# Designing a minibinder for NAD(P)H-dependent oxidoreductase subunit E

The target is NAD(P)H-dependent oxidoreductase subunit E from Alphaproteobacteria.

Target sequence: MMKSGGEGFVFSGEDARKAASIVARFPEGRRRGAVVELLSMGQSLNQGWLSPQVLEHVAGLVALSASDVRDIASFYGRFNLEPAGQHVVQVCMGRSCRMRGADAIMQTCCEALGIEPGQTTPDGAVTLKRAFCLGGCSRAPVVDVDEDLHAPVSVQQVSDMLADLQKDGDA

Starting binder sequence: SYEEEHRRRVAALVEGQKAKGLSDEAGRAIAERLTPDVGTISALTRVAKSLFQEPVFAGVSRERFEDIHEDMIQLAR

Predicted starting complex, target first:
Amino acid sequence: MMKSGGEGFVFSGEDARKAASIVARFPEGRRRGAVVELLSMGQSLNQGWLSPQVLEHVAGLVALSASDVRDIASFYGRFNLEPAGQHVVQVCMGRSCRMRGADAIMQTCCEALGIEPGQTTPDGAVTLKRAFCLGGCSRAPVVDVDEDLHAPVSVQQVSDMLADLQKDGDA
Amino acid sequence: SYEEEHRRRVAALVEGQKAKGLSDEAGRAIAERLTPDVGTISALTRVAKSLFQEPVFAGVSRERFEDIHEDMIQLAR
């Protein structure tokens, strides 16, 4: 895989057999239930993100459009619809979180990392994302780091976490 | 009719989730938003994202939202 964007993606070999067994666990007419598991598998096999080609392949396996599969994927914070860095930081920007200071948390992240939401630091260490809901909104503000949820968080706690993640990227 | 079947499927979804601990108020909120015209994957996902930000869902876990969303996408035509 030397070129991106123009290359096809398929599950092959043992991965194809595993994908088929995942689909087979769902009754006819309900095969869309396999989508999330197939996306997890495809993301792992595609350098941690769901390229359009991965989305298209998964869509074919469950008889949905690639657009539908993308919409489903967009509900799950763990799925990356663009190439992602070594660490993924998500800031909850839902209504409850914004009322409890999420804007300040996001601003701190942008300043500390030198990027905007949706971007990855130049060294590939950290991707910053906006999330609509991460769970735990009653304990806002909420930040997720690599599937590890932190709530509530302060500006100082977030600054400390980001500094640690950037040290990993320097190594 | 499609509308009658859709309402029946939404009611079944809500009852199943209430059996798993969803409050009556949250179940009513889901039923109010899942009208028969909300029948595509795109529309159902947009509704879920908006709905789960409402105060009645503040104590609900991420895994719970994911389970409800999975049920919702089965409603799509």

Nothing here was measured: all structures and effects on binding are computational predictions.

## Round 1: F65Q

F65, in the binder's fourth helix, rests against the target's C133. With glutamine there, the design ranks far worse, and the starting sequence remains the working design. No reliable binding pose emerges, possibly because a polar amide is a poor substitute for a hydrophobic ring here.

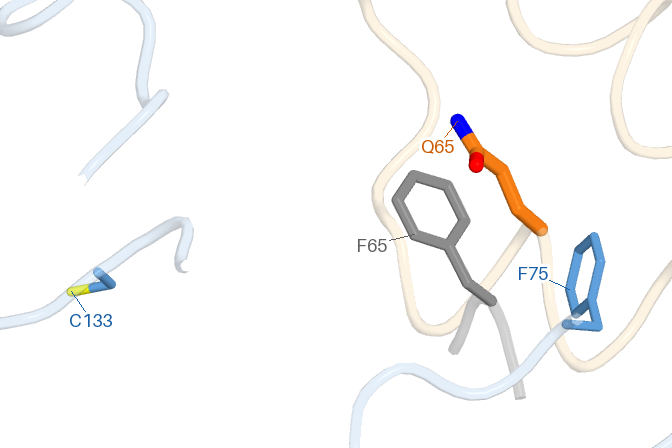
F65Q near target F75 and C133, with the old side chain gray, the new one orange and target residues blue. These views use one predicted model apiece and draw its polar contacts as dashes; the text follows the consensus of the predictions, so the two can differ.

## Round 2: I41T, A48V, A76K

In the binder's third helix, I41 touches target D68 and I72, and A48 touches F75; near the C-terminus, the A76 backbone hydrogen-bonds to target R32. Together the edits are predicted to destabilize the complex severely.

T41 hydrogen-bonds to R32 and V48 still meets F75, but the backbone bonds from binder positions 73 and 76 to R32 disappear. Binder R9 also approaches the like-charged target R30. Either change could hurt, and no single edit can be blamed.

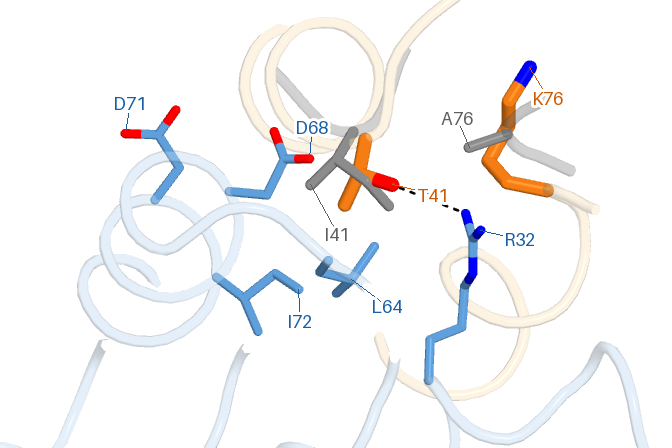
I41T and A76K with target R32, L64, D68, D71 and I72.

## Round 3: K49F

Binder K49, in the third helix, hydrogen-bonds to target S74 and lies against F75 and F132. The phenylalanine variant is predicted to bind more weakly. It keeps both aromatic neighbors but loses S74, suggesting that lysine's polar tip matters as well as its aliphatic stem.

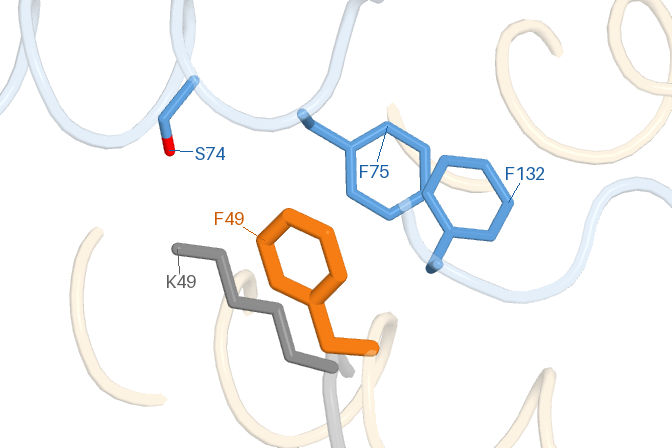
K49F with target S74, F75 and F132.

## Round 4: E66L, H69M

On the binder's fourth helix, E66 leans on target Y76 and forms a salt bridge with R78, while H69 contacts I72 and F75. The double variant ranks much worse. It cannot be placed confidently on the target, and this round alone cannot separate the two edits.

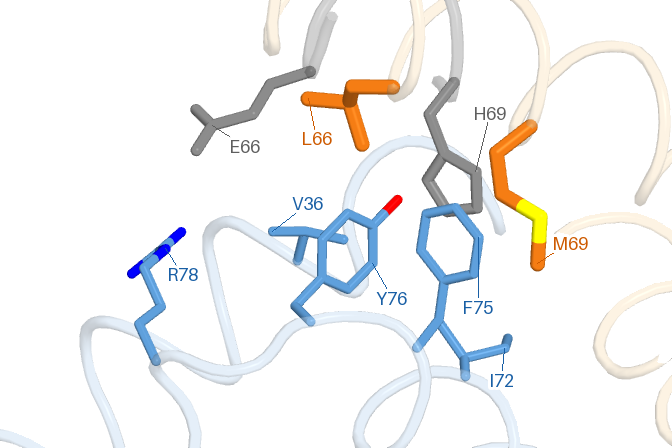
H69M and E66L with target V36, I72, F75, Y76 and R78.

## Round 5: I41Y, R62H, F65I

Binder I41 sits against target D68 and I72, and F65 against C133. Binder R62 packs against target L134, hydrogen-bonds to its backbone and pairs with D144. Predicted binding is far weaker with these edits.

Y41 reaches target R32, L64 and I72, I65 meets F75, and H62 keeps only the L134 packing. Losing arginine's polar links is one plausible cost, although the other edits may contribute.

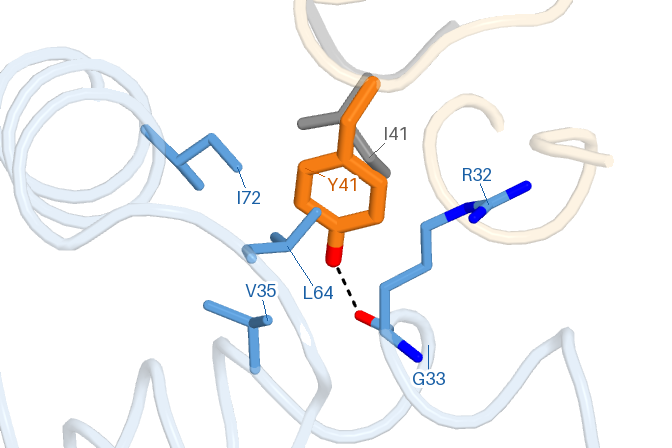
I41Y with target R32, G33, V35, L64 and I72, the old binder laid onto the new pose.

## Round 6: S42Q, Q74E

Binder S42 only grazes target D68 and D71, while Q74 lies against R30 and R32. The pair ranks far worse and yields no dependable pose. A glutamate beside arginines looks attractive, so the old contacts offer no clear explanation.

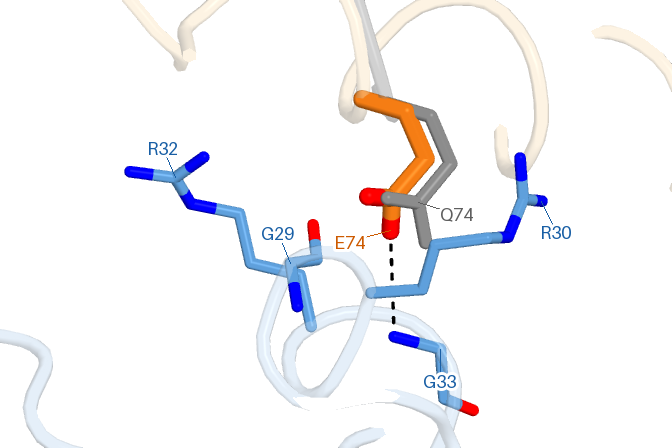
Q74E with target G29, R30, R32 and G33.

## Round 7: E66L

This time binder E66, the neighbor of target Y76 and R78, changes alone. The edit is predicted to destabilize the complex greatly, leaving no trustworthy pose. It could therefore account for round 4 without H69M. A purely hydrophobic side chain probably sits poorly beside the tyrosine hydroxyl and the charged arginine.

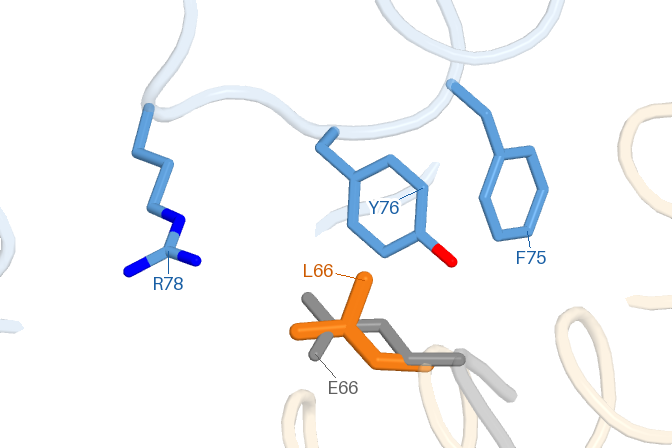
E66L with target F75, Y76 and R78.

## Round 8: F65Y, I73R

Binder F65 touches target C133. Farther along the helix, I73 packs against target R32 and I72, and its backbone hydrogen-bonds to R32. This variant is expected to bind much more weakly.

Y65 keeps C133, and R73 keeps I72 but now hydrogen-bonds to the R32 backbone. A positive charge near R32 or an awkwardly placed tyrosine hydroxyl could be responsible.

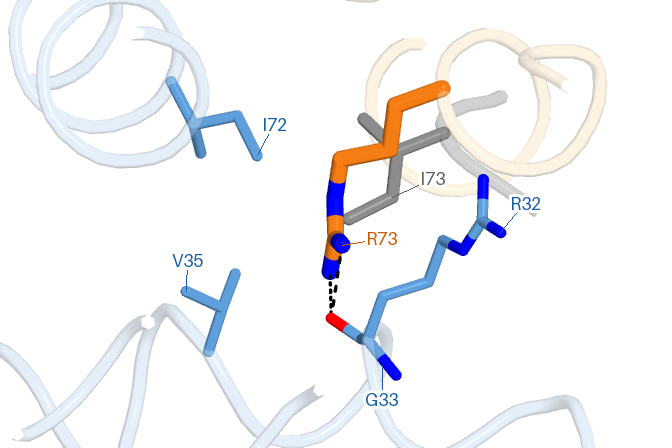
I73R with target R32, G33, V35 and I72.

## Round 9: T45N, R62L, Q74N

Binder T45 meets target F75, R62 engages L134 and D144, and Q74 touches R30 and R32. The combination ranks far below the working design, with no convincing pose. Leucine cannot form the D144 salt bridge, but the two asparagines share the suspicion.

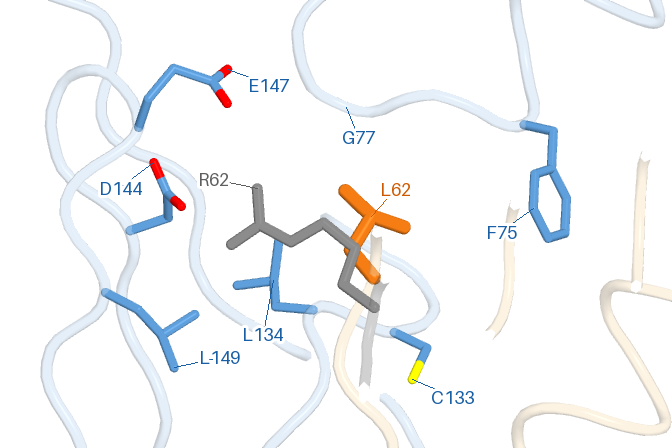
R62L with target F75, G77, C133, L134, D144, E147 and L149, the variant laid onto the earlier design's pose.

## Round 10: I73E

Binder I73, which contacts target R32 and I72, now changes by itself. Predicted binding weakens sharply, and the model settles on no reliable pose. Both charges have now fared badly here, though arginine came with another edit. The position probably needs hydrophobic contact with I72 more than a charge to match R32.

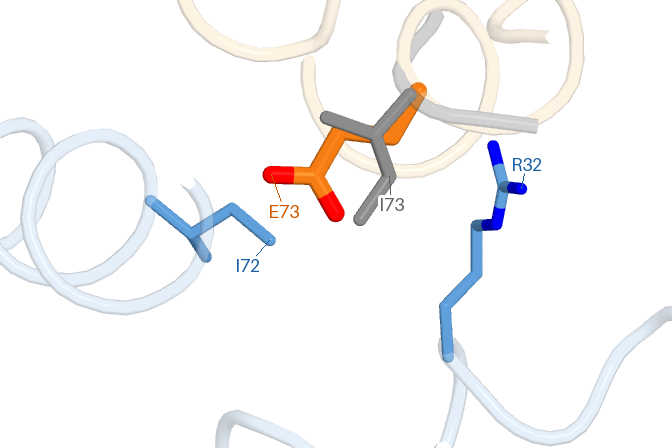
I73E with target R32 and I72, the variant laid onto the earlier design's pose.

## Round 11: H69F, E70Y

Binder H69 lies against target I72 and F75, and its neighbor E70 just brushes G33. The pair is predicted to bind more tightly and becomes the working design.

F69 keeps histidine's partners and adds target Y76, while Y70 packs against G33 and hydrogen-bonds to its backbone. Binder T45 also gains contact with target D71. Phenylalanine plausibly suits this hydrophobic, aromatic pocket better than histidine, but the edits share the credit.

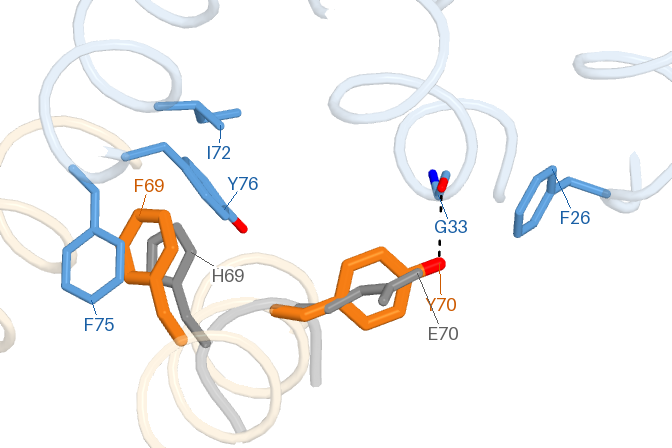
H69F and E70Y with target F26, G33, I72, F75 and Y76.

## Round 12: F65L

In the updated complex, binder F65 rests on target F75. Leucine is predicted to stabilize the complex and is carried forward. L65 contacts target C133 instead. Set beside the glutamine result, this suggests that the position favors a hydrophobic side chain, and that a smaller one may fit more comfortably alongside the binder's new F69.

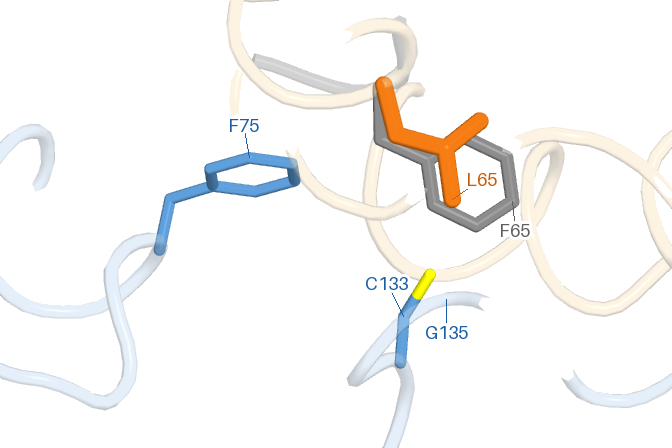
F65L with target F75, C133 and G135.

## Round 13: A58V

A58, in the loop between the binder's third and fourth helices, makes backbone-to-backbone hydrogen bonds with target C137 and S138. Valine ranks about the same, so alanine stays. V58 packs against those residues, but the hydrogen bonds are no longer seen, and the gain and loss may cancel.

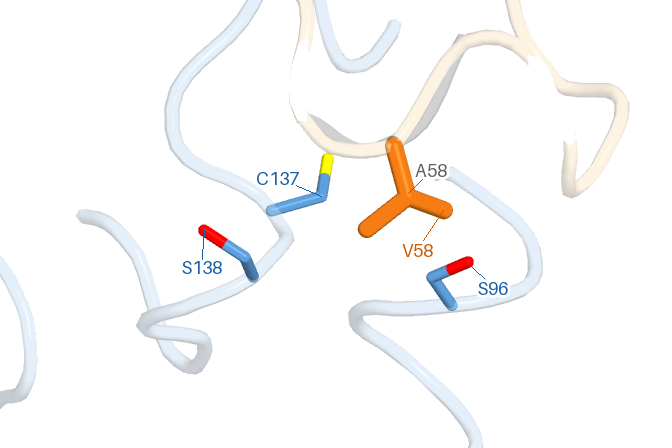
A58V with target S96, C137 and S138.

## Round 14: Y70W

Binder Y70 touches target G33 and hydrogen-bonds to its backbone. With tryptophan, the design is predicted to bind more weakly. W70 spreads across G33, V35 and V36 without that bond. Broader contact brings no benefit, perhaps because the bulkier ring disturbs the fit nearby.

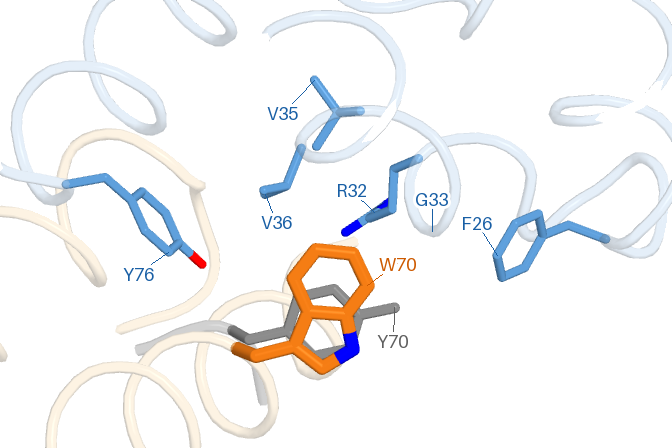
Y70W with target F26, R32, G33, V35, V36 and Y76.

## Round 15: Y70N

Asparagine now replaces the same binder tyrosine against target G33. Predicted binding is essentially unchanged, and the working design keeps Y70. N70 hardly reaches G33, so the hydrogen bond appears dispensable. That points to bulk as tryptophan's problem and to F69 as the likelier source of the gain in round 11.

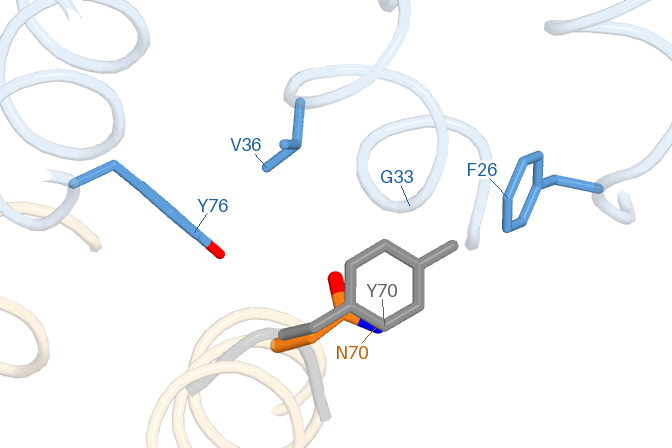
Y70N with target F26, G33, V36 and Y76.

## Round 16: T45E, Y70N

Binder T45 sits against target D71, and Y70 against G33. Changing both is predicted to destabilize the complex heavily, and no credible pose results. Since Y70N was neutral alone, T45E is the likely cause, presumably because it places a carboxylate beside that of D71.

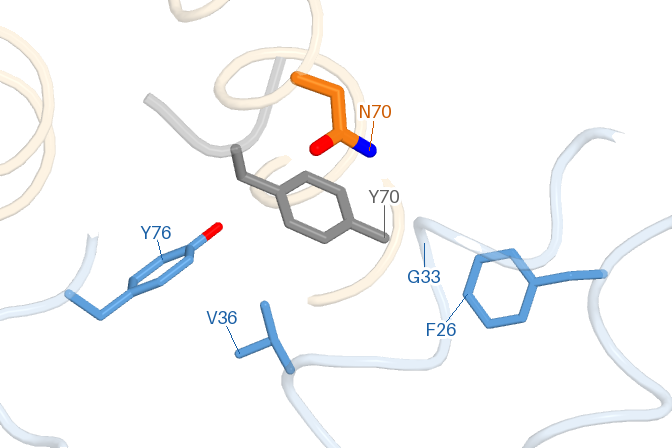
Y70N with target F26, G33, V36 and Y76.

## Round 17: P55E, G59S, E66Q

In the binder's loop, P55 has no lasting target contact and G59 skims target S138. Binder E66 touches target Y76 and pairs with R78. The variant ranks better and becomes the working design.

E55 forms a salt bridge with target R100, S59 still only skims S138, and Q66 keeps Y76 without the R78 salt bridge. Elsewhere, the binder's A58 backbone gains a hydrogen bond to S138, and K49 contacts target C133 as L65 leaves it. The new charge pair may help, but no edit is isolated. Set against leucine, glutamine suggests that position 66 needs polarity more than charge.

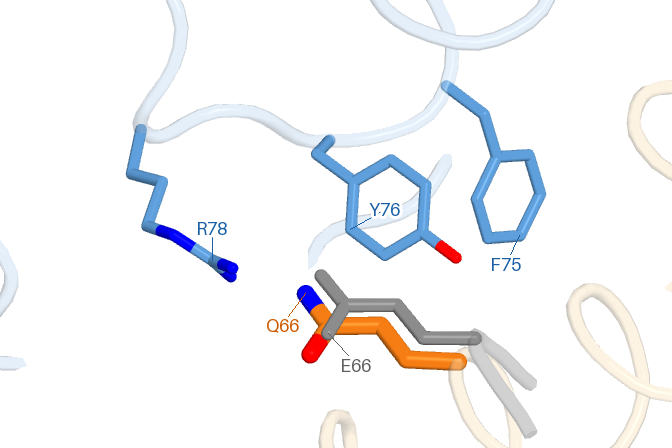
E66Q with target F75, Y76 and R78.

## The resulting design

The best design overall comes from round 17 and carries P55E, G59S, F65L, E66Q, H69F and E70Y. It ranks far better than the start, and its interface is predicted with confidence.

Final binder sequence: SYEEEHRRRVAALVEGQKAKGLSDEAGRAIAERLTPDVGTISALTRVAKSLFQEEVFASVSRERLQDIFYDMIQLAR

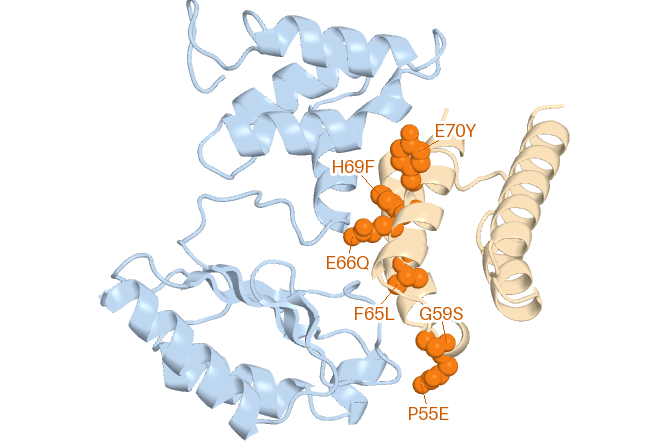
The whole final complex, with the target pale blue, the binder pale orange and side chains that differ from the start as orange spheres.

## What this target wants

The predictions favor hydrophobic cover over the target's I72, F75 and Y76, supplied by binder I41, A48, F52, F69 and I73. At nearby binder position 65, they prefer leucine to phenylalanine.

Around this core, the favored design makes polar links: binder K49 to target S74, R62 to D144 and E55 to R100, although the last two were never tested by single edits. Backbone hydrogen bonds tie binder A58 to target C137 and S138, and binder I73 and A76 to target R32. Binder position 66 appears to need a polar residue, glutamate or glutamine, while 70 accepts tyrosine or asparagine.

On the binder, the predictions argue against glutamate at 45 or 73, phenylalanine at 49, glutamine at 65, leucine at 66 and tryptophan at 70.